The target was a Tox-PL-2 domain-containing protein from Cyanophyceae.

Target sequence: MKYLTLKQKQYLAEIANSYANLQCVQCAVAIKNYLQLVGIQGKLITINTQADLDYRNCFLYDDSIGGDAISETGYHEGVMVIIDGIEIVFDNHHPQGVAKVEWLANFQFFGKIHLGQELIVIEENF

Starting minibinder sequence: NLRRRRQAVVVALVQLFVRIDAVADDPEAREPLVEQLRRYLDEQVGRGYLSERQRSTYLSFVQ

Structure prediction before any mutation:
Amino acid sequence: MKYLTLKQKQYLAEIANSYANLQCVQCAVAIKNYLQLVGIQGKLITINTQADLDYRNCFLYDDSIGGDAISETGYHEGVMVIIDGIEIVFDNHHPQGVAKVEWLANFQFFGKIHLGQELIVIEENF
Amino acid sequence: NLRRRRQAVVVALVQLFVRIDAVADDPEAREPLVEQLRRYLDEQVGRGYLSERQRSTYLSFVQ
């Protein structure tokens, strides 16, 4: 099993920094393609607020950033890699990575705040 | 669009950085890849897809 070097984290951050808000899928694909190029295993993590069941869940926010919604469909993606034994997620808003537990805890949407709902989290190994 | 072109440039640069790092211990193999990087960076600055500051930063990755 290969682990990210400091240079590889720097290159990954340059990729992630090139994607704007609402470009999570393109960012996740680019990061995944880079990790596959350098032979590093990870997980594609998709999150979903089930906005198809309750349209009030379509706006997703990230407390670590604040401000505008980071998704308008209730869907978001990030790429998880294990770094120093810790699950670290990279997305278009976290080019330097963030612990998976913190990344998930920072998401806010109507159903979570008002109805006690939780995110649907799907993980795919690559 | 301009953002997609800039994103493609960054991805291509990272692929070239990976190739350069793969031959870090072979100066004869490394030199032409670094020259390729310099030419590519100059070209993308001329096209408006990279700034001079970005060019300097990316050159520092292989110095």

Every structure and every effect on binding here came from computation, not experiment.

## Candidate 1: positions 14 and 21

The first candidate swapped the binder's Val14 to Gly and Asp21 to Glu. Val14 had packed against the target's Tyr11, Ile15 and Tyr34, while Asp21 had formed a salt bridge with its Lys7 and a hydrogen bond with its Tyr11. Predicted affinity stood below that of the starting design, which remained the running best. No reliable pose emerged, and either swap could have been responsible.

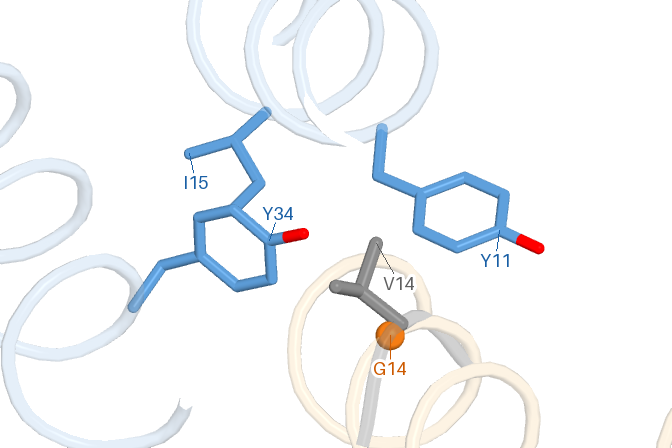
Val14 to Gly, overlaid on the earlier pose, with the old side chain gray, the new residue orange, and target Tyr11, Ile15 and Tyr34 blue. Each close-up shows one of several predicted models, with close polar atoms joined by dashes; a bond that most other predictions lack is treated as absent in the text.

## Candidate 2: position 61

Next came Phe61 to Ser, replacing a ring on the binder's third helix that lay against target Gln10, Tyr11 and Glu14. With this swap, the complex was expected to be less stable. Its geometry was uncertain, but a small polar serine probably could not replace the ring's packing.

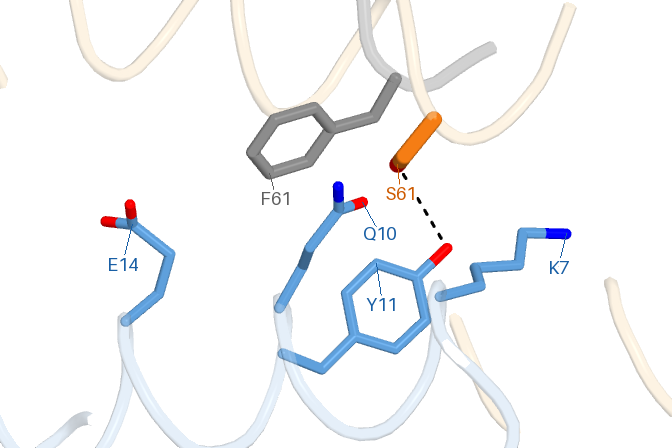
Phe61 to Ser, with target Lys7, Gln10, Tyr11 and Glu14.

## Candidate 3: position 17

On the binder's first helix, Phe17 to Leu changed a residue resting on target Tyr11. The swap was predicted to be highly beneficial for binding, and it was carried forward. Leucine still met Tyr11, and binder Asp21 now packed there too. Perhaps the smaller side chain let the helix settle more comfortably.

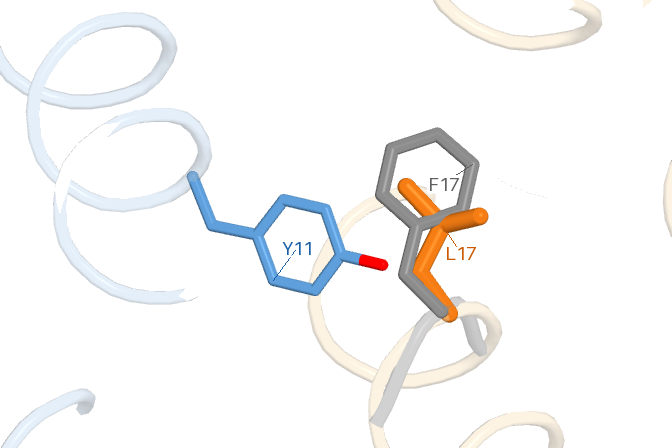
Phe17 to Leu, beside target Tyr11.

## Candidate 4: position 14

Val14 to Trp altered the binder residue nestled against target Tyr11, Ile15 and Tyr34. With tryptophan in place, the modelled binder bound far worse. It had no dependable pose, and the double ring was probably too bulky for this spot.

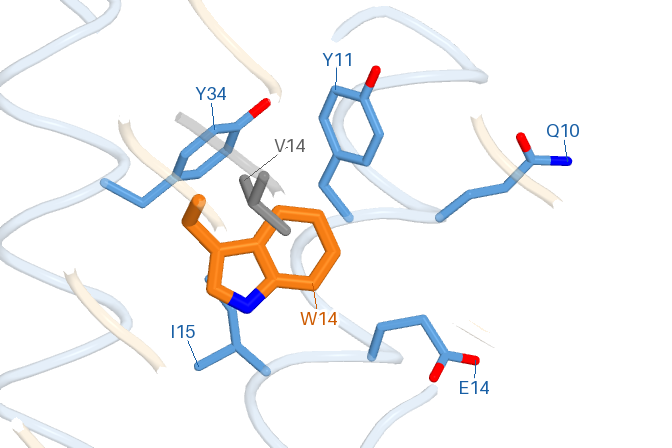
Val14 to Trp, with target Gln10, Tyr11, Glu14, Ile15 and Tyr34.

## Candidate 5: position 3

Arg3 to Gln replaced a binder side chain that only grazed target Ala20 and Gln23. Computed binding came out stronger, making this the running best. Glutamine donated or accepted a hydrogen bond with target Gln23, and binder Val10 gained packing on target Ile15. A shorter, neutral side chain may have suited this loop better.

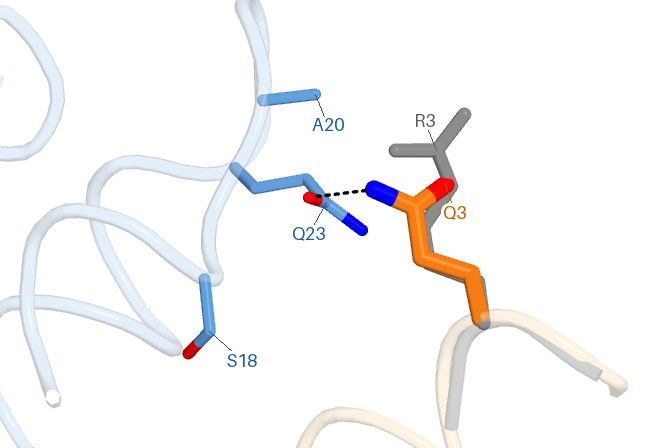
Arg3 to Gln, near target Ser18, Ala20 and Gln23.

## Candidate 6: position 31

Glu31 to Arg reversed a charge on the binder's second helix, at a position with no lasting target contact. The swap was predicted to be neutral for binding and was not kept. Arginine found no steady partner either, which likely explained the indifference.

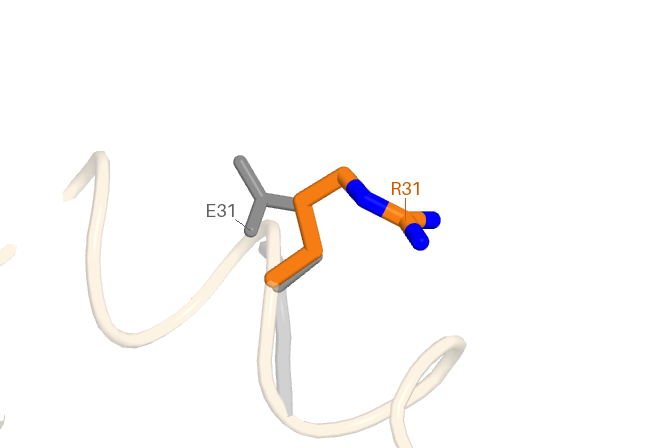
Glu31 to Arg, with no target residue close enough to draw.

## Candidate 7: positions 7 and 58

This candidate paired Gln7 to Ala with Tyr58 to Phe. Binder Gln7 had lain against target Ser18 and Tyr19, hydrogen bonding to the Ser18 backbone and to Gln23. Binder Tyr58 had both packed against and hydrogen bonded to target Glu14. Predicted affinity stood above that of the running best, and both swaps were kept.

Ala7 and Phe58 preserved the packing without those hydrogen bonds. Binder Gln3 moved its hydrogen bond from target Gln23 to the Ser18 backbone, and binder Val18 reached target Tyr34. Meanwhile, binder Val10 lost target Ile15, and binder Phe61 lost a backbone hydrogen bond to target Lys7. The old polar groups may have barely repaid the cost of shedding water, though neither swap could be credited alone.

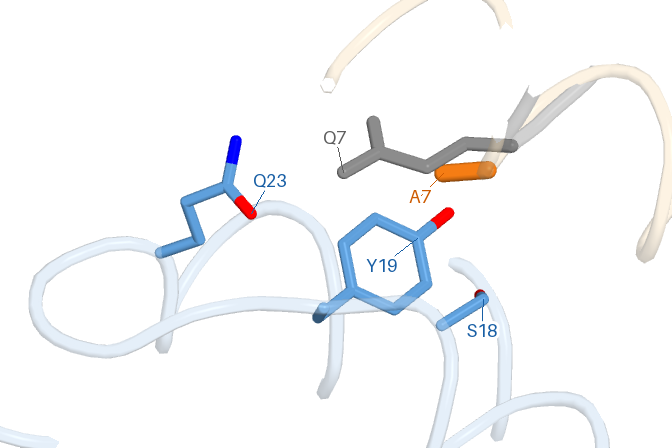
Gln7 to Ala, with target Ser18, Tyr19 and Gln23.

## Candidate 8: positions 3 and 7

Gln3 to Ile came together with Ala7 to Leu. Binder Gln3 had bonded to the target's Ser18 backbone and touched its Ala20, while Ala7 sat against its Ser18 and Tyr19. Given both swaps, the complex was expected to be far less stable. No trustworthy pose appeared. A lost hydrogen bond, crowding at position 7, or both could have contributed.

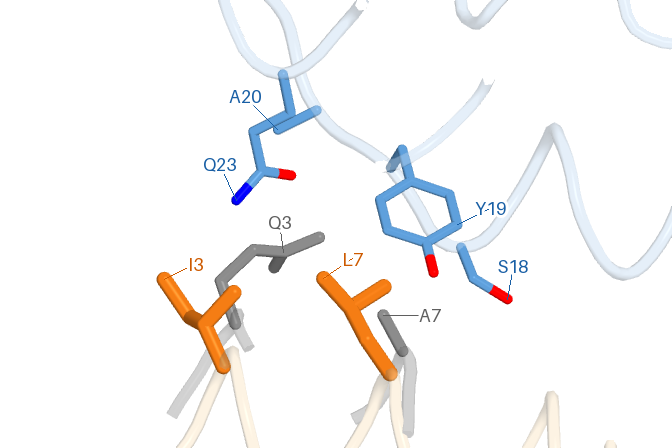
Ala7 to Leu and Gln3 to Ile, with target Ser18, Tyr19, Ala20 and Gln23.

## Candidate 9: positions 11 and 17

Here the binder took Val11 to Met and Leu17 to Val. Val11 had just brushed target Tyr19 and Ala30, and Leu17 had rested on target Tyr11. The pair was predicted to be detrimental to binding.

Met11 reached target Ile15 and Ala30, and Val17 kept Tyr11. Among other shifts, binder Arg53 gained a salt bridge to target Glu14, while binder Ala7 and Val18 lost target Ser18 and Tyr34, respectively. These mixed changes did not single out a cause.

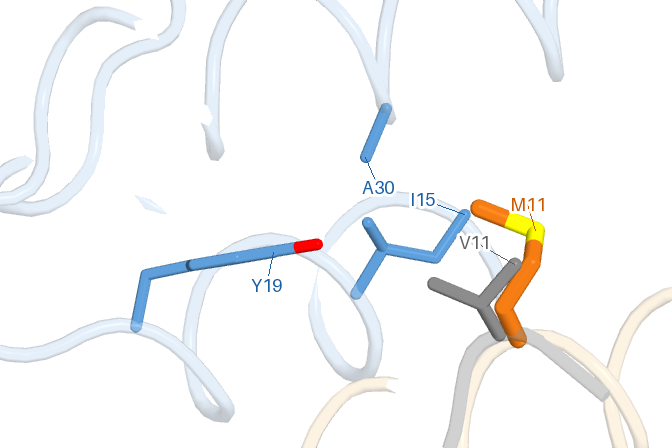
Val11 to Met, with target Ile15, Tyr19 and Ala30.

## Candidate 10: position 15

Gln15 to Arg changed a binder residue that skimmed target Leu37. With arginine in place, the modelled binder bound worse. The new side chain only brushed target Asn33 and Leu37, so the contacts offered no clear explanation.

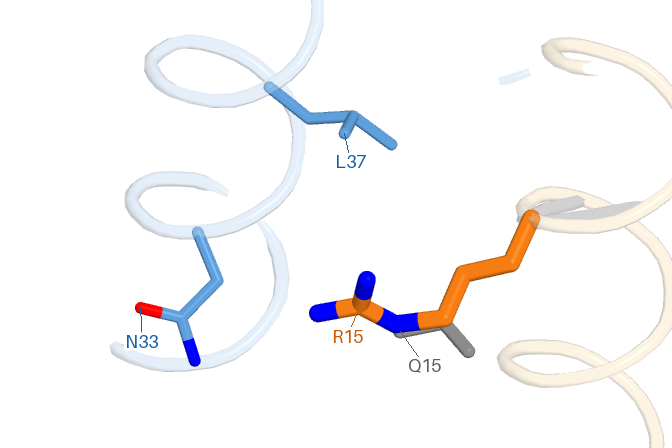
Gln15 to Arg, near target Asn33 and Leu37.

## Candidate 11: position 61

Phe61 to Leu returned to the binder ring covering target Gln10, Tyr11 and Glu14. Computed binding came out far weaker than for the running best. Leucine retained Gln10 and Tyr11 but lost Glu14, suggesting that the ring's breadth mattered beyond simply being hydrophobic.

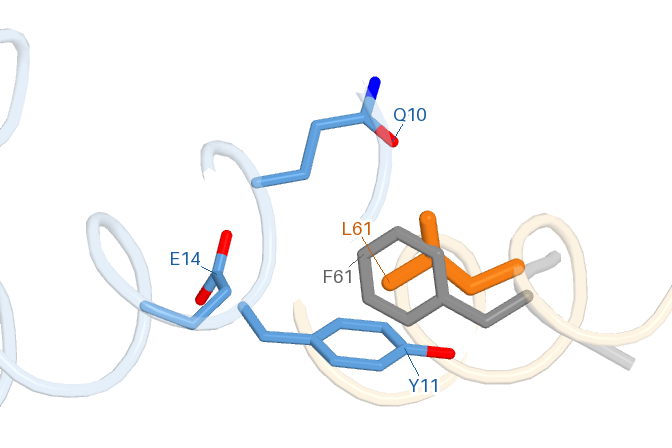
Phe61 to Leu, with target Gln10, Tyr11 and Glu14.

## Candidate 12: position 7

Ala7 to Arg replaced the binder's methyl group against target Ser18 and Tyr19. This swap was predicted to be severely detrimental to binding. Arginine touched the same residues, but binder Gln3 lost its hydrogen bond to the Ser18 backbone. The long, charged side chain may have disturbed its neighbour.

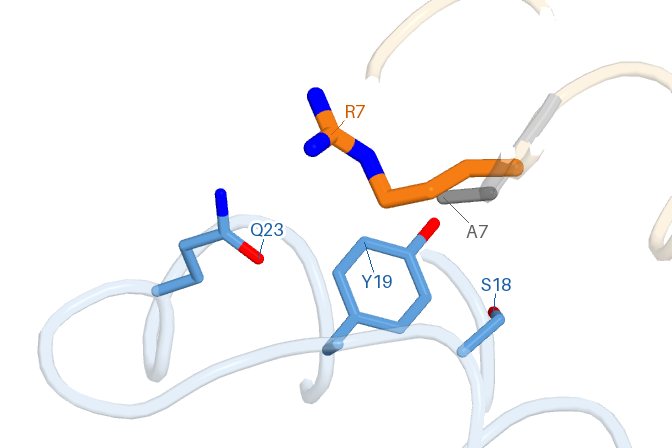
Ala7 to Arg, with target Ser18, Tyr19 and Gln23.

## Candidate 13: position 61

Phe61 to Val again changed the binder's contact with target Gln10, Tyr11 and Glu14. Once the binder acquired valine, the complex was expected to be much less stable. The pose was unresolved, but valine presumably lacked the reach to span that surface.

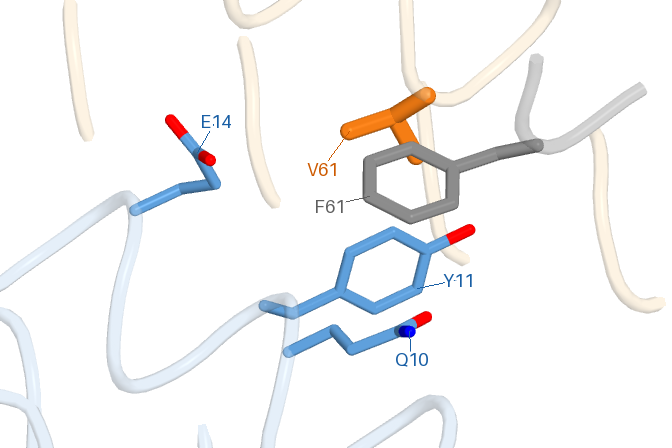
Phe61 to Val, with target Gln10, Tyr11 and Glu14.

## Candidate 14: position 21

Asp21 to Tyr replaced the binder's salt bridge partner for target Lys7, which also hydrogen bonded to target Tyr11. Relative to the running best, the predicted effect on binding was strongly detrimental. The binder could not be placed with confidence. Losing the negative charge and adding bulk were both plausible causes.

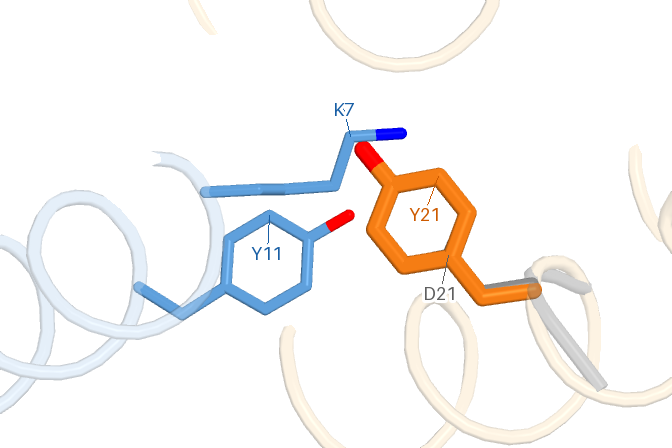
Asp21 to Tyr, overlaid on the earlier pose, with target Lys7 and Tyr11.

## Candidate 15: position 14

Val14 to Met revisited the binder position facing target Tyr11, Ile15 and Tyr34. With methionine there, the binder was expected to bind worse. Met14 kept those partners, and binder Val10 regained Ile15. However, binder Gln3 lost its bond to target Ser18 and Ala7 left Ser18 and Tyr19, both meeting target Gln26 instead. The longer side chain may have nudged the helix aside.

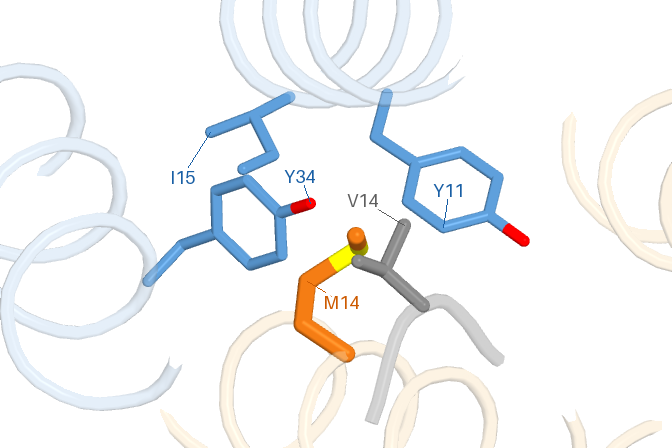
Val14 to Met, with target Tyr11, Ile15 and Tyr34.

## Candidate 16: position 18

Val18 to Met changed a binder residue tucked against target Tyr34, Leu37 and Val38. Modelled binding came out far weaker. Methionine retained only Tyr34, suggesting that compact, branched valine fitted this hydrophobic patch better.

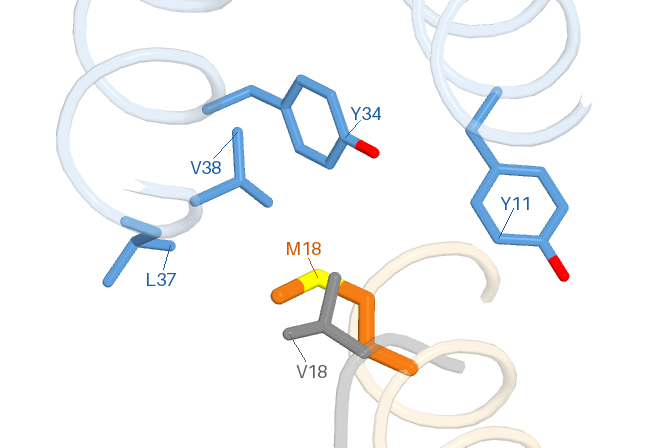
Val18 to Met, with target Tyr11, Tyr34, Leu37 and Val38.

## The best design and its lessons

Candidate 7 was the best overall, carrying Arg3 to Gln, Gln7 to Ala, Phe17 to Leu and Tyr58 to Phe. Its predicted binding was far better than the starting design's, with a confidently modelled interface.

Final sequence: NLQRRRAAVVVALVQLLVRIDAVADDPEAREPLVEQLRRYLDEQVGRGYLSERQRSTFLSFVQ

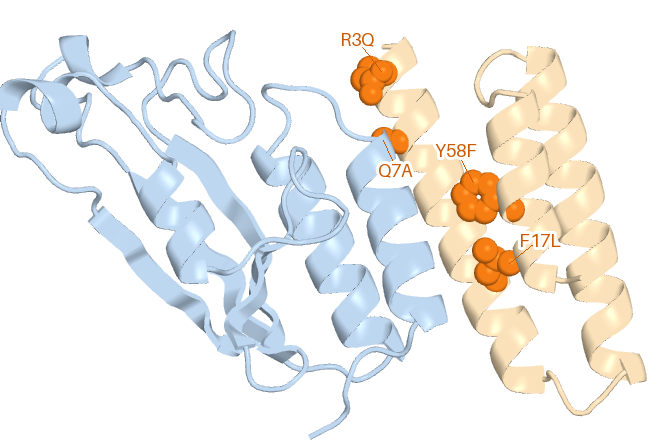
The final complex, with the target pale blue, the binder pale orange, and side chains differing from the start as orange spheres.

So what did this target want? The predictions favored compact hydrophobic residues along the binder's first helix: valines at 14 and 18, against the patch formed by target Tyr11, Ile15, Tyr34, Leu37 and Val38, and leucine over phenylalanine at 17. At one end they favored Asp21, paired with target Lys7. At the other they favored Gln3 and a small Ala7 near target Ser18.

On the third helix, they favored the ring of Phe61 across target Gln10, Tyr11 and Glu14, with Phe58 alongside, although Phe58 was only introduced together with Ala7. The changes to avoid, by these predictions, were larger side chains at binder positions 14 and 18, arginine at 3, 7 or 15, tyrosine at 21, and smaller, nonaromatic residues at 61.